The protein component of ribonuclease P posed a problem of mixed chemistry. The site on this target combined exposed aromatic and aliphatic side chains, which favor burial, with lysines and arginines, which need water or polar partners. A 72-residue helical minibinder had to accommodate both. All structures and binding effects described here, however plausible, were computed and not measured.

Target sequence: MRKEGLPRREILKRGKDFNHILMEGLWEKGDYFVIYYTWADDKKIGFAASRKINTKVKRNRAKRLMREVYRKNRDLLPEGHYVFMALPQILEADFEELIRSFESLSARIRKRKENGKNGS

Starting binder sequence: ELTQEEFRKLMKKKMEEIFPGSEEEKEAGAYFLAVAIEPDVKTEEQVEAFAKKVEEGYEEAFEEFRKFKADN

Predicted structure:
């Protein structure tokens, strides 16, 4: 079943890619989720939920919220590979709060990419 | 406070000491490096304390990682 609004080519397909991003990547932490990322020429996205969210149903809901936030705002992120880790607080947030958080974290990522381009 | 690069270098060293072997152990190390960001670990002393807790509860930590992997 295709996920509405997310191209299949953007979904991370292998656990090794997941681990590489977590071990070697940069990160931006918000109140509701953490974005782990590495620079790349394409866009690949993975979603995870913190183990501190204690039930499968709640973890699935948290991932679904994170996917929706990404889907509505994906153009804010530069090319790269990303893992979005939902934190427990995401389940109690208004959707507008999540959007504002995503905008803030995305701006930090864009700024870091600009600084990295100057360093190359 | 540590920069992200200093944090990654130190935490990676600690996780490799705790999980030194198989591919699954390397995956566990990556997981705990990432998880350390949630409690806002910022200093060398906080990294040491975090790593000590993971090491002291090795079996429970590894099971937490396996549950994470199964769910994600």

Each mutant was made from the working design, the best one up to that point, and compared with it. Target residues are identified as such below, and all others belong to the binder. At the start, binder helix 1 lay against target M23, E24 and W27, helix 2 crossed target L22 and Y36, and helix 4 and the tail reached target F18, R51, R59 and K63.

The predicted effect of E27K, Y31H, L33F and A34R was a large reduction in target engagement. Among these helix 2 residues, E27 had rested on target N19 and A34 on target L22 and Y36, while the other two made only glancing contact. The mutant could not be placed reliably. A charged arginine may have suited that nonpolar patch poorly, although it was not tested alone.

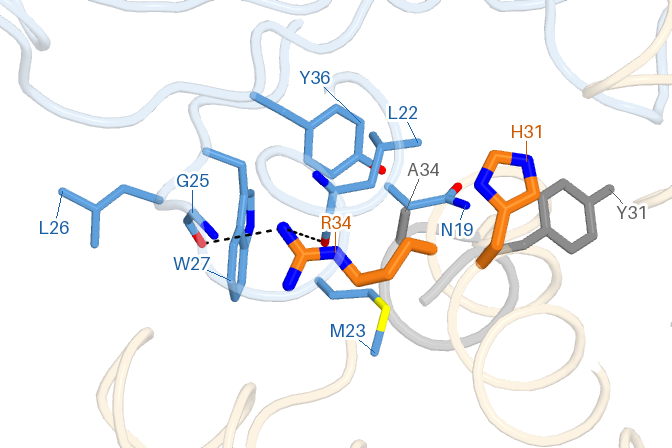
A34R and Y31H are shown near target L22, M23, W27 and Y36, with old side chains gray, new ones orange and target residues blue. These views use one predicted model apiece and draw its polar contacts as dashes; the discussion ignores those that don't recur across predictions.

Once R8Q, K12R, I37Y and E38W were in the sequence, computed affinity was far lower. In helix 1, R12 did not reproduce the salt bridge from K12 to target E24. In helix 2, Y37 met target V34 in place of target W27, K29 and Y36, and W38 lost the glutamate's hydrogen bond to target S50. Any of these losses could have contributed.

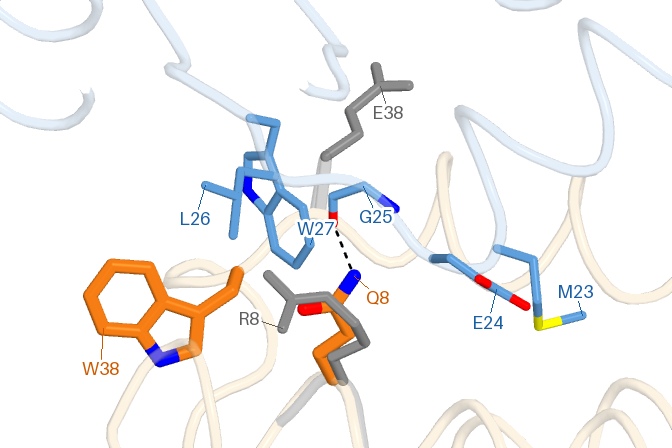
E38W and R8Q are shown with target E24, G25 and W27, the old binder superimposed on the new pose.

Modelled binding, given K26F and A30E, dropped sharply, and no dependable binding geometry emerged. K26 had only grazed target M23, whereas A30 had nestled against target N19 and M23. The longer, charged glutamate was plausibly hard to fit where helix 2 approached so closely.

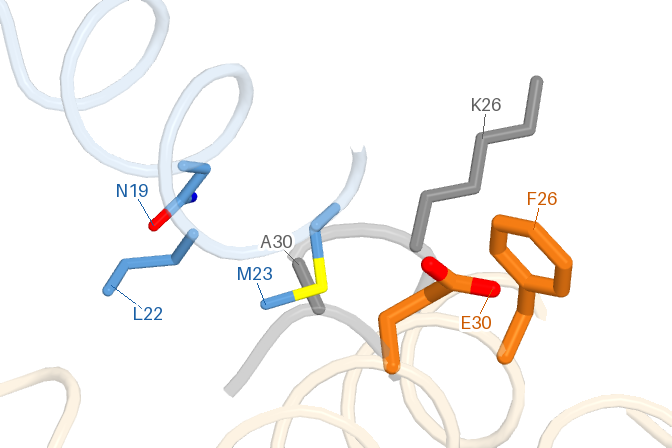
A30E and K26F are shown beside target N19, L22 and M23.

In the mutant carrying G29M and Y31E, predicted binding was greatly diminished. Both helix 2 positions had been peripheral, with G29 skimming target M23 and Y31 skimming target R51. The mutant's placement was uncertain, and those faint contacts did not explain so large a loss.

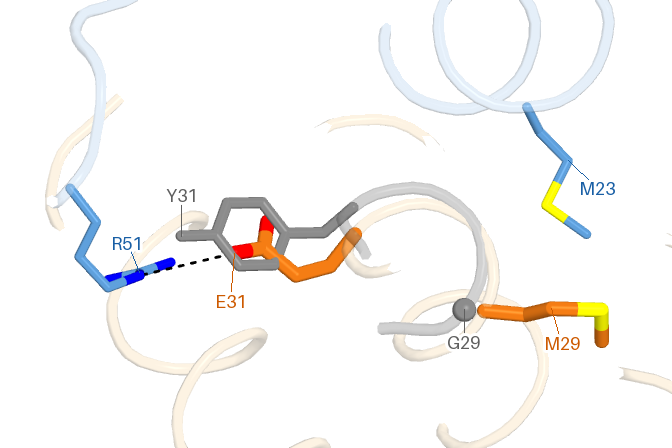
Y31E and G29M are shown with target M23 and R51.

R8K and D71E, applied together, yielded a binder predicted to be about equivalent to the working design. Like the arginine, K8 touched target E24 and hydrogen-bonded to the backbone of target G25. In helix 4, E71 retained the salt bridges to target R51 and R59. Conserving both charges apparently sufficed, although N72 lost a hydrogen bond to the backbone of target A49. The starting sequence remained the working design.

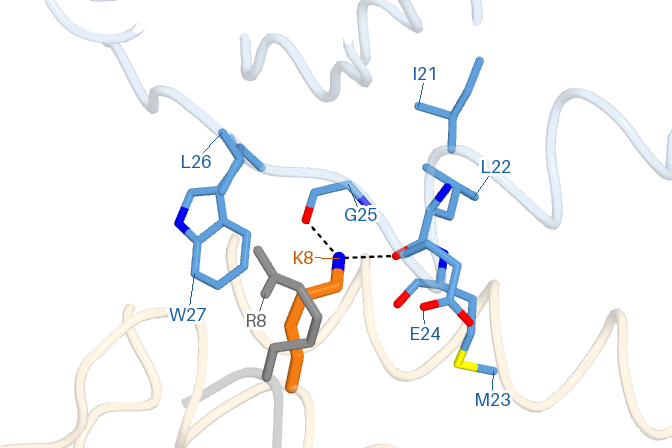
R8K is shown near target E24, G25 and W27.

Swapped into the working design, K12E, E27F, L33A and F68T severely impaired computed binding. No trustworthy complex was obtained, so only the old contacts offered clues. K12E put a negative charge where lysine had paired with target E24, and F68T removed a helix 4 ring that had lain against target F18, A48, R51 and M85. Charge repulsion and lost burial were both possible causes.

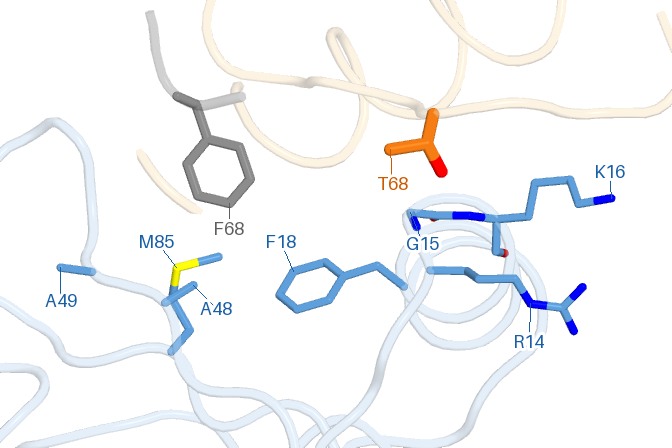
F68T is shown near target F18, A48 and M85, the mutant superimposed on the earlier design's pose.

The predicted effect of L33M, A34M, I37V and D71E was improved target engagement. M33 settled against target M23, which leucine had scarcely reached. M34 kept the alanine's contacts with target L22 and Y36 and extended to target M85. V37 stayed against target W27 and Y36, and its backbone formed a hydrogen bond to target K29. E71 paired with target R59 but no longer with target R51, while R8 gained a salt bridge to target E24. The flexible methionines may have filled the nonpolar surface more fully, but no single mutation could be credited. All four were carried into the new working design.

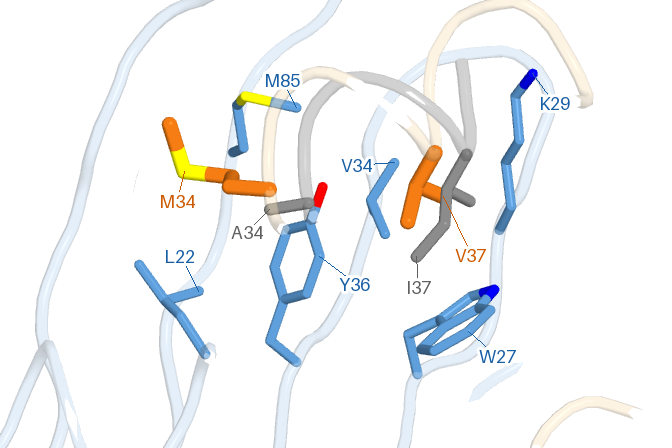
I37V and A34M are shown with target L22, W27, K29, Y36 and M85.

With E27Y and M34F in the sequence, expected affinity was much lower. Y27 leaned more fully on target N19 than glutamate had, and F34 kept the methionine's partners while adding target V83. The contacts therefore did not account for the result, and touching more of the target evidently guaranteed nothing.

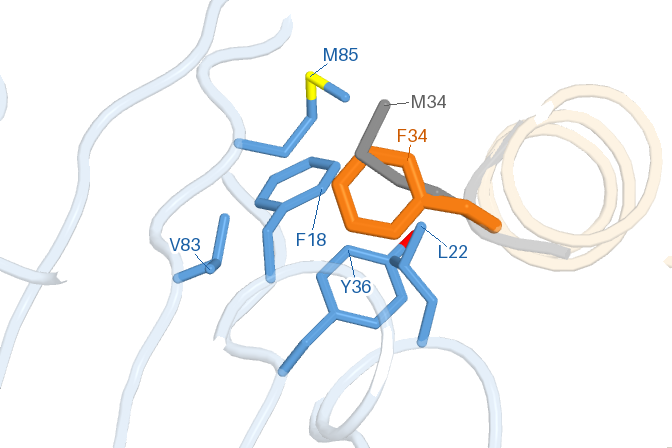
M34F is shown among target L22, Y36, V83 and M85.

Given E16V, M34W, E38Y and E71W, predicted binding fell steeply. Position 16 of helix 1 had been marginal, and W34 added a hydrogen bond to target Y36. However, Y38 lost the hydrogen bonds to target K29 and S50, and W71 lost the salt bridge to target R59. Aromatic contact was probably a poor substitute for the two carboxylates on this basic surface.

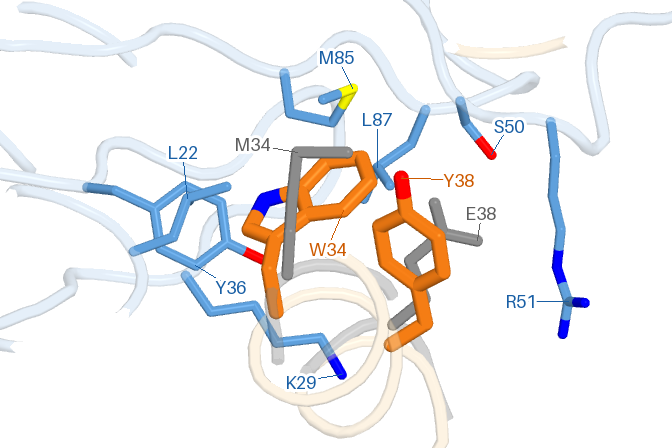
E38Y and M34W are shown with target K29, Y36, S50 and L87.

The mutant with R8K, K26W, A30L and E71Q showed greatly diminished binding in the model. Neither position 8 nor K12 now formed a salt bridge with target E24, and neutral Q71 traded the bridge to target R59 for a hydrogen bond to target K63. W26 remained peripheral. L30 kept the alanine's neighbors, but M33 left target M23, suggesting that crowding may have accompanied the lost charge pairs.

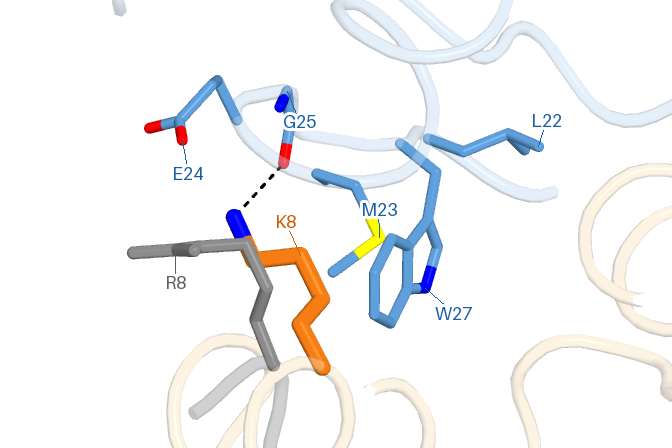
R8K is shown beside target M23, E24, G25 and W27.

Applying M33P, G57F, K67A and N72Q yielded a binder predicted to be far looser. P33 gave up the methionine's contact with target M23, and neither F57, in a loop, nor A67 engaged the target consistently. The terminal residue exchanged hydrogen bonds with target R14 and K63 for contact with target F18. Proline lacks a backbone amide hydrogen and may have distorted helix 2.

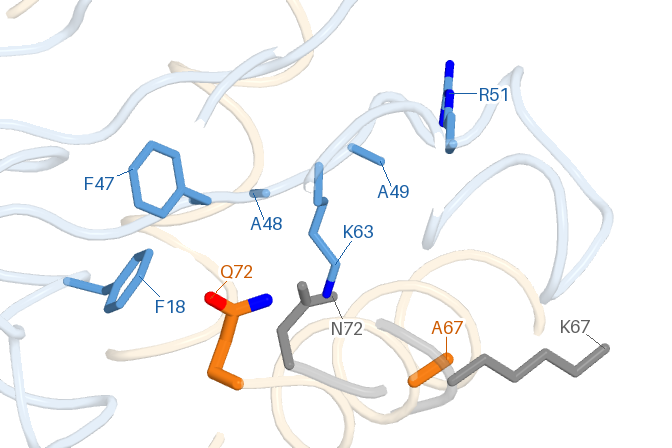
N72Q and K67A are shown with target F18, F47, R51 and K63.

Swapped into the working design on their own, K67A and N72Q strongly boosted predicted binding. Q72 gave up the asparagine's hydrogen bonds for one to the backbone of target F47, and A67 removed a positive charge from the vicinity of target R51. Elsewhere, M34 reached target A48, V35 met target R51, and R8 bonded to the backbone of target M23. Longer reach and reduced repulsion were both reasonable explanations, and the pair joined the working design. The comparison also implicated M33P, G57F or both in the preceding loss.

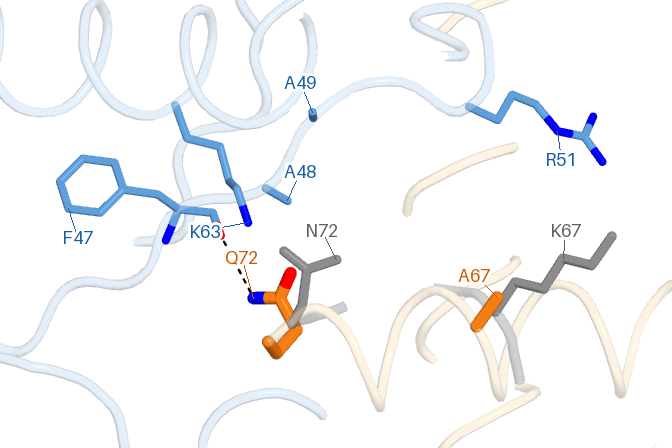
N72Q and K67A are shown near target F47, A48, R51 and K63.

The computed effect of F7L, V35A, F68Y and E71T was much reduced engagement. L7 still touched target W27, but A35 fell short of target R51. Y68 lost the phenylalanine's contact with target F18 and only brushed target A48, perhaps because its hydroxyl was difficult to accommodate. T71 lacked the salt bridges to target R59 and K63, and Q72 lost its bond to target F47.

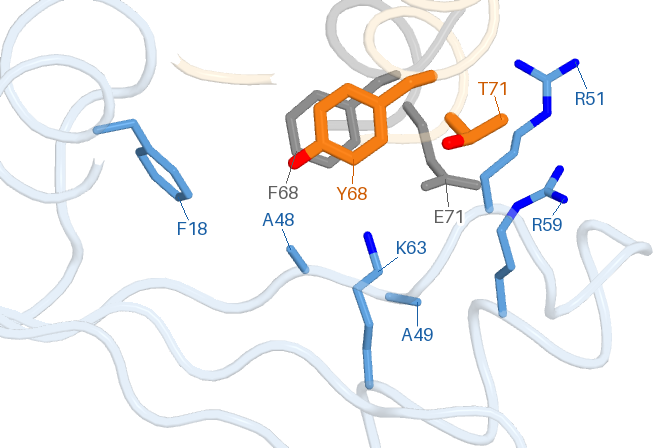
F68Y and E71T are shown with target F18, A48, R59 and K63.

Once K12L and V35W were introduced, predicted affinity was far lower. L12 still lay against target M23 but could not form an ion pair with target E24, and R8 lost its bridge to that residue too. W35 retained target R51 and added target S50. The loss of charge pairing, or a shift imposed by the bulky indole, could have been responsible.

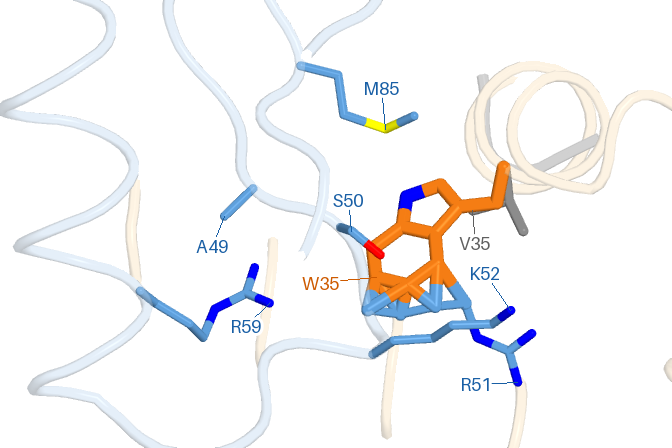
V35W is shown beside target S50, R51 and K52.

Modelled binding, given F32H and M34L, dropped greatly. H32 lost a faint contact with target R51. L34 kept target L22, Y36 and M85 but exchanged target A48 for target F18, and the backbone of V37 lost its hydrogen bond to target K29. Branched leucine may have seated helix 2 differently, although an effect of histidine on the binder's own fold could not be excluded.

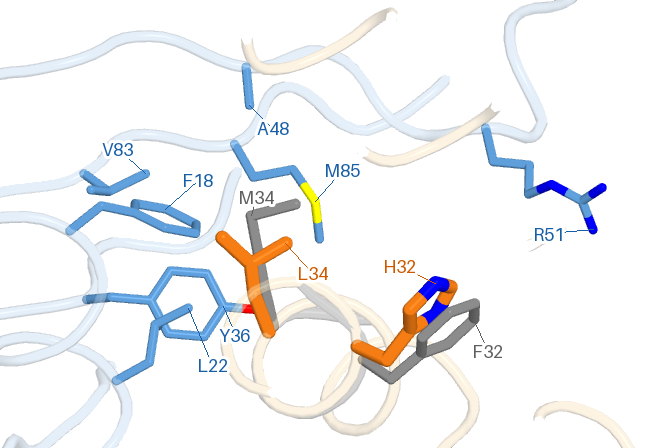
M34L and F32H are shown with target F18, L22, Y36, A48 and M85.

In the R8E and E71I mutant, expected binding was severely diminished. Whereas arginine had paired with target E24, the like-charged E8 lay against target W27. I71 still touched target R59 but had no charge to offer it or target K63, and F68 parted from target F18. Removing salt bridges at both ends of the interface was the likely cause.

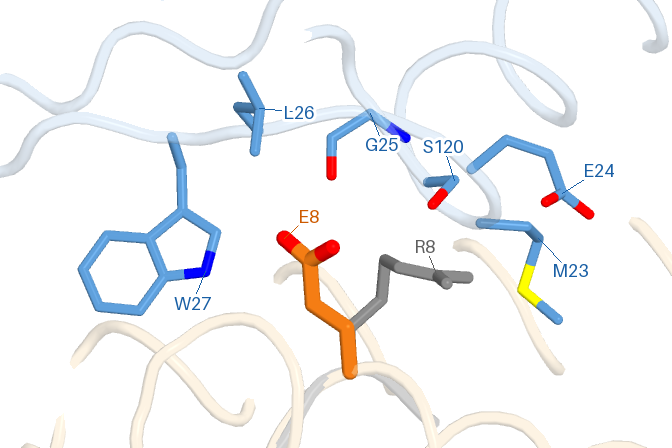
R8E is shown near target M23, E24 and W27.

E16Q and A30V, applied to the working design, yielded a binder computed to be looser. Q16 lost a marginal contact with target M23. V30 met target N19, L22 and M23 as alanine had, yet R8 and K12 both lost their salt bridges to target E24. Even modest extra bulk here may have displaced helix 1.

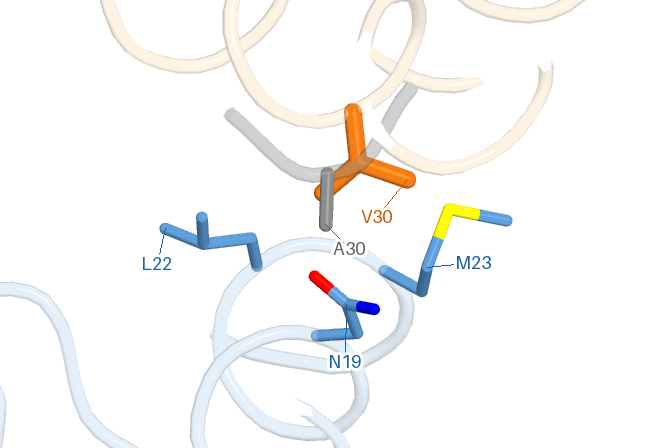
A30V is shown against target N19, L22 and M23.

Swapped into the working design, Q4K, E16D, E27K and A30P heavily impaired predicted binding and left the complex poorly defined. Q4 had hydrogen-bonded to the backbone of target W27, whereas E16 and E27 had hardly touched the target. Proline could have disrupted helix 2, and the added lysines may have been unfavorable near an already basic protein.

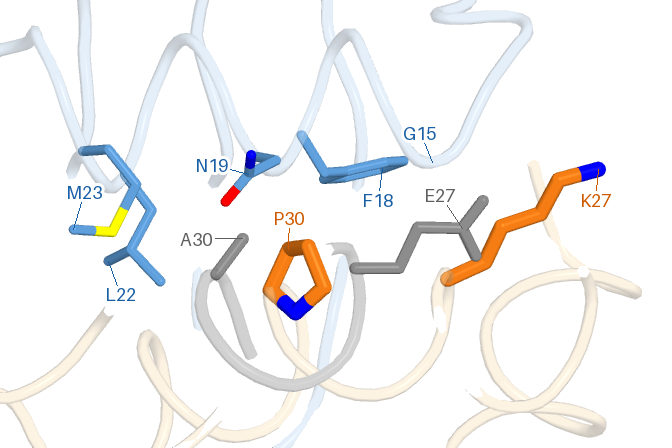
A30P and E27K are shown with target F18, N19, L22 and M23.

The best design overall carried L33M, A34M, I37V, K67A, D71E and N72Q. It was predicted to bind far better than the starting design, with a confidently modelled interface.

Final binder sequence: ELTQEEFRKLMKKKMEEIFPGSEEEKEAGAYFMMVAVEPDVKTEEQVEAFAKKVEEGYEEAFEEFRAFKAEQ

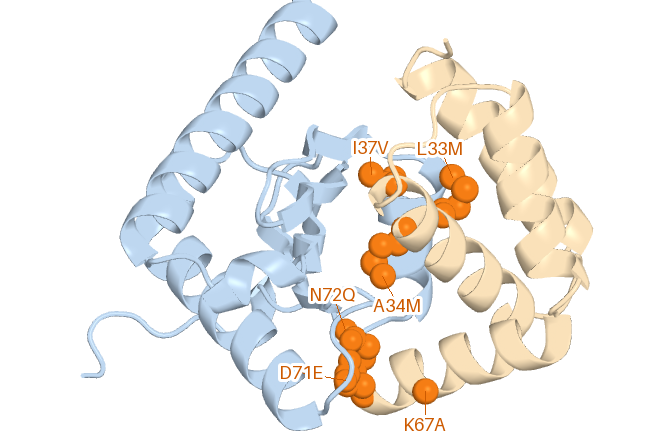
The whole final complex is shown with the target pale blue, the binder pale orange and side chains that differ from the start as orange spheres.

Taken together, the predictions favored a closely fitted nonpolar center on helix 2: a small alanine at position 30, methionine at 33 against target M23, methionine at 34 across target L22, Y36, A48 and M85, and valines at 35 and 37 against target R51 and W27, respectively. F68 covered target F18 and A48. Around this center they favored complementary charges, with R8 and K12 facing target E24, E64 facing target R51, and E71 facing target R59 and K63. Hydrogen bonds from Q4 and Q72 to the target backbone and from E38 to target S50 completed the interface, alongside a small neutral residue at 67.

Because the mutations came in groups, these individual preferences remained inferences. The predictions disfavored mutants that enlarged position 30, placed proline in helix 2, put arginine, leucine or an aromatic ring at 34, replaced E38 with an aromatic residue, made position 68 more polar, or removed the charges at 8, 12 or 71.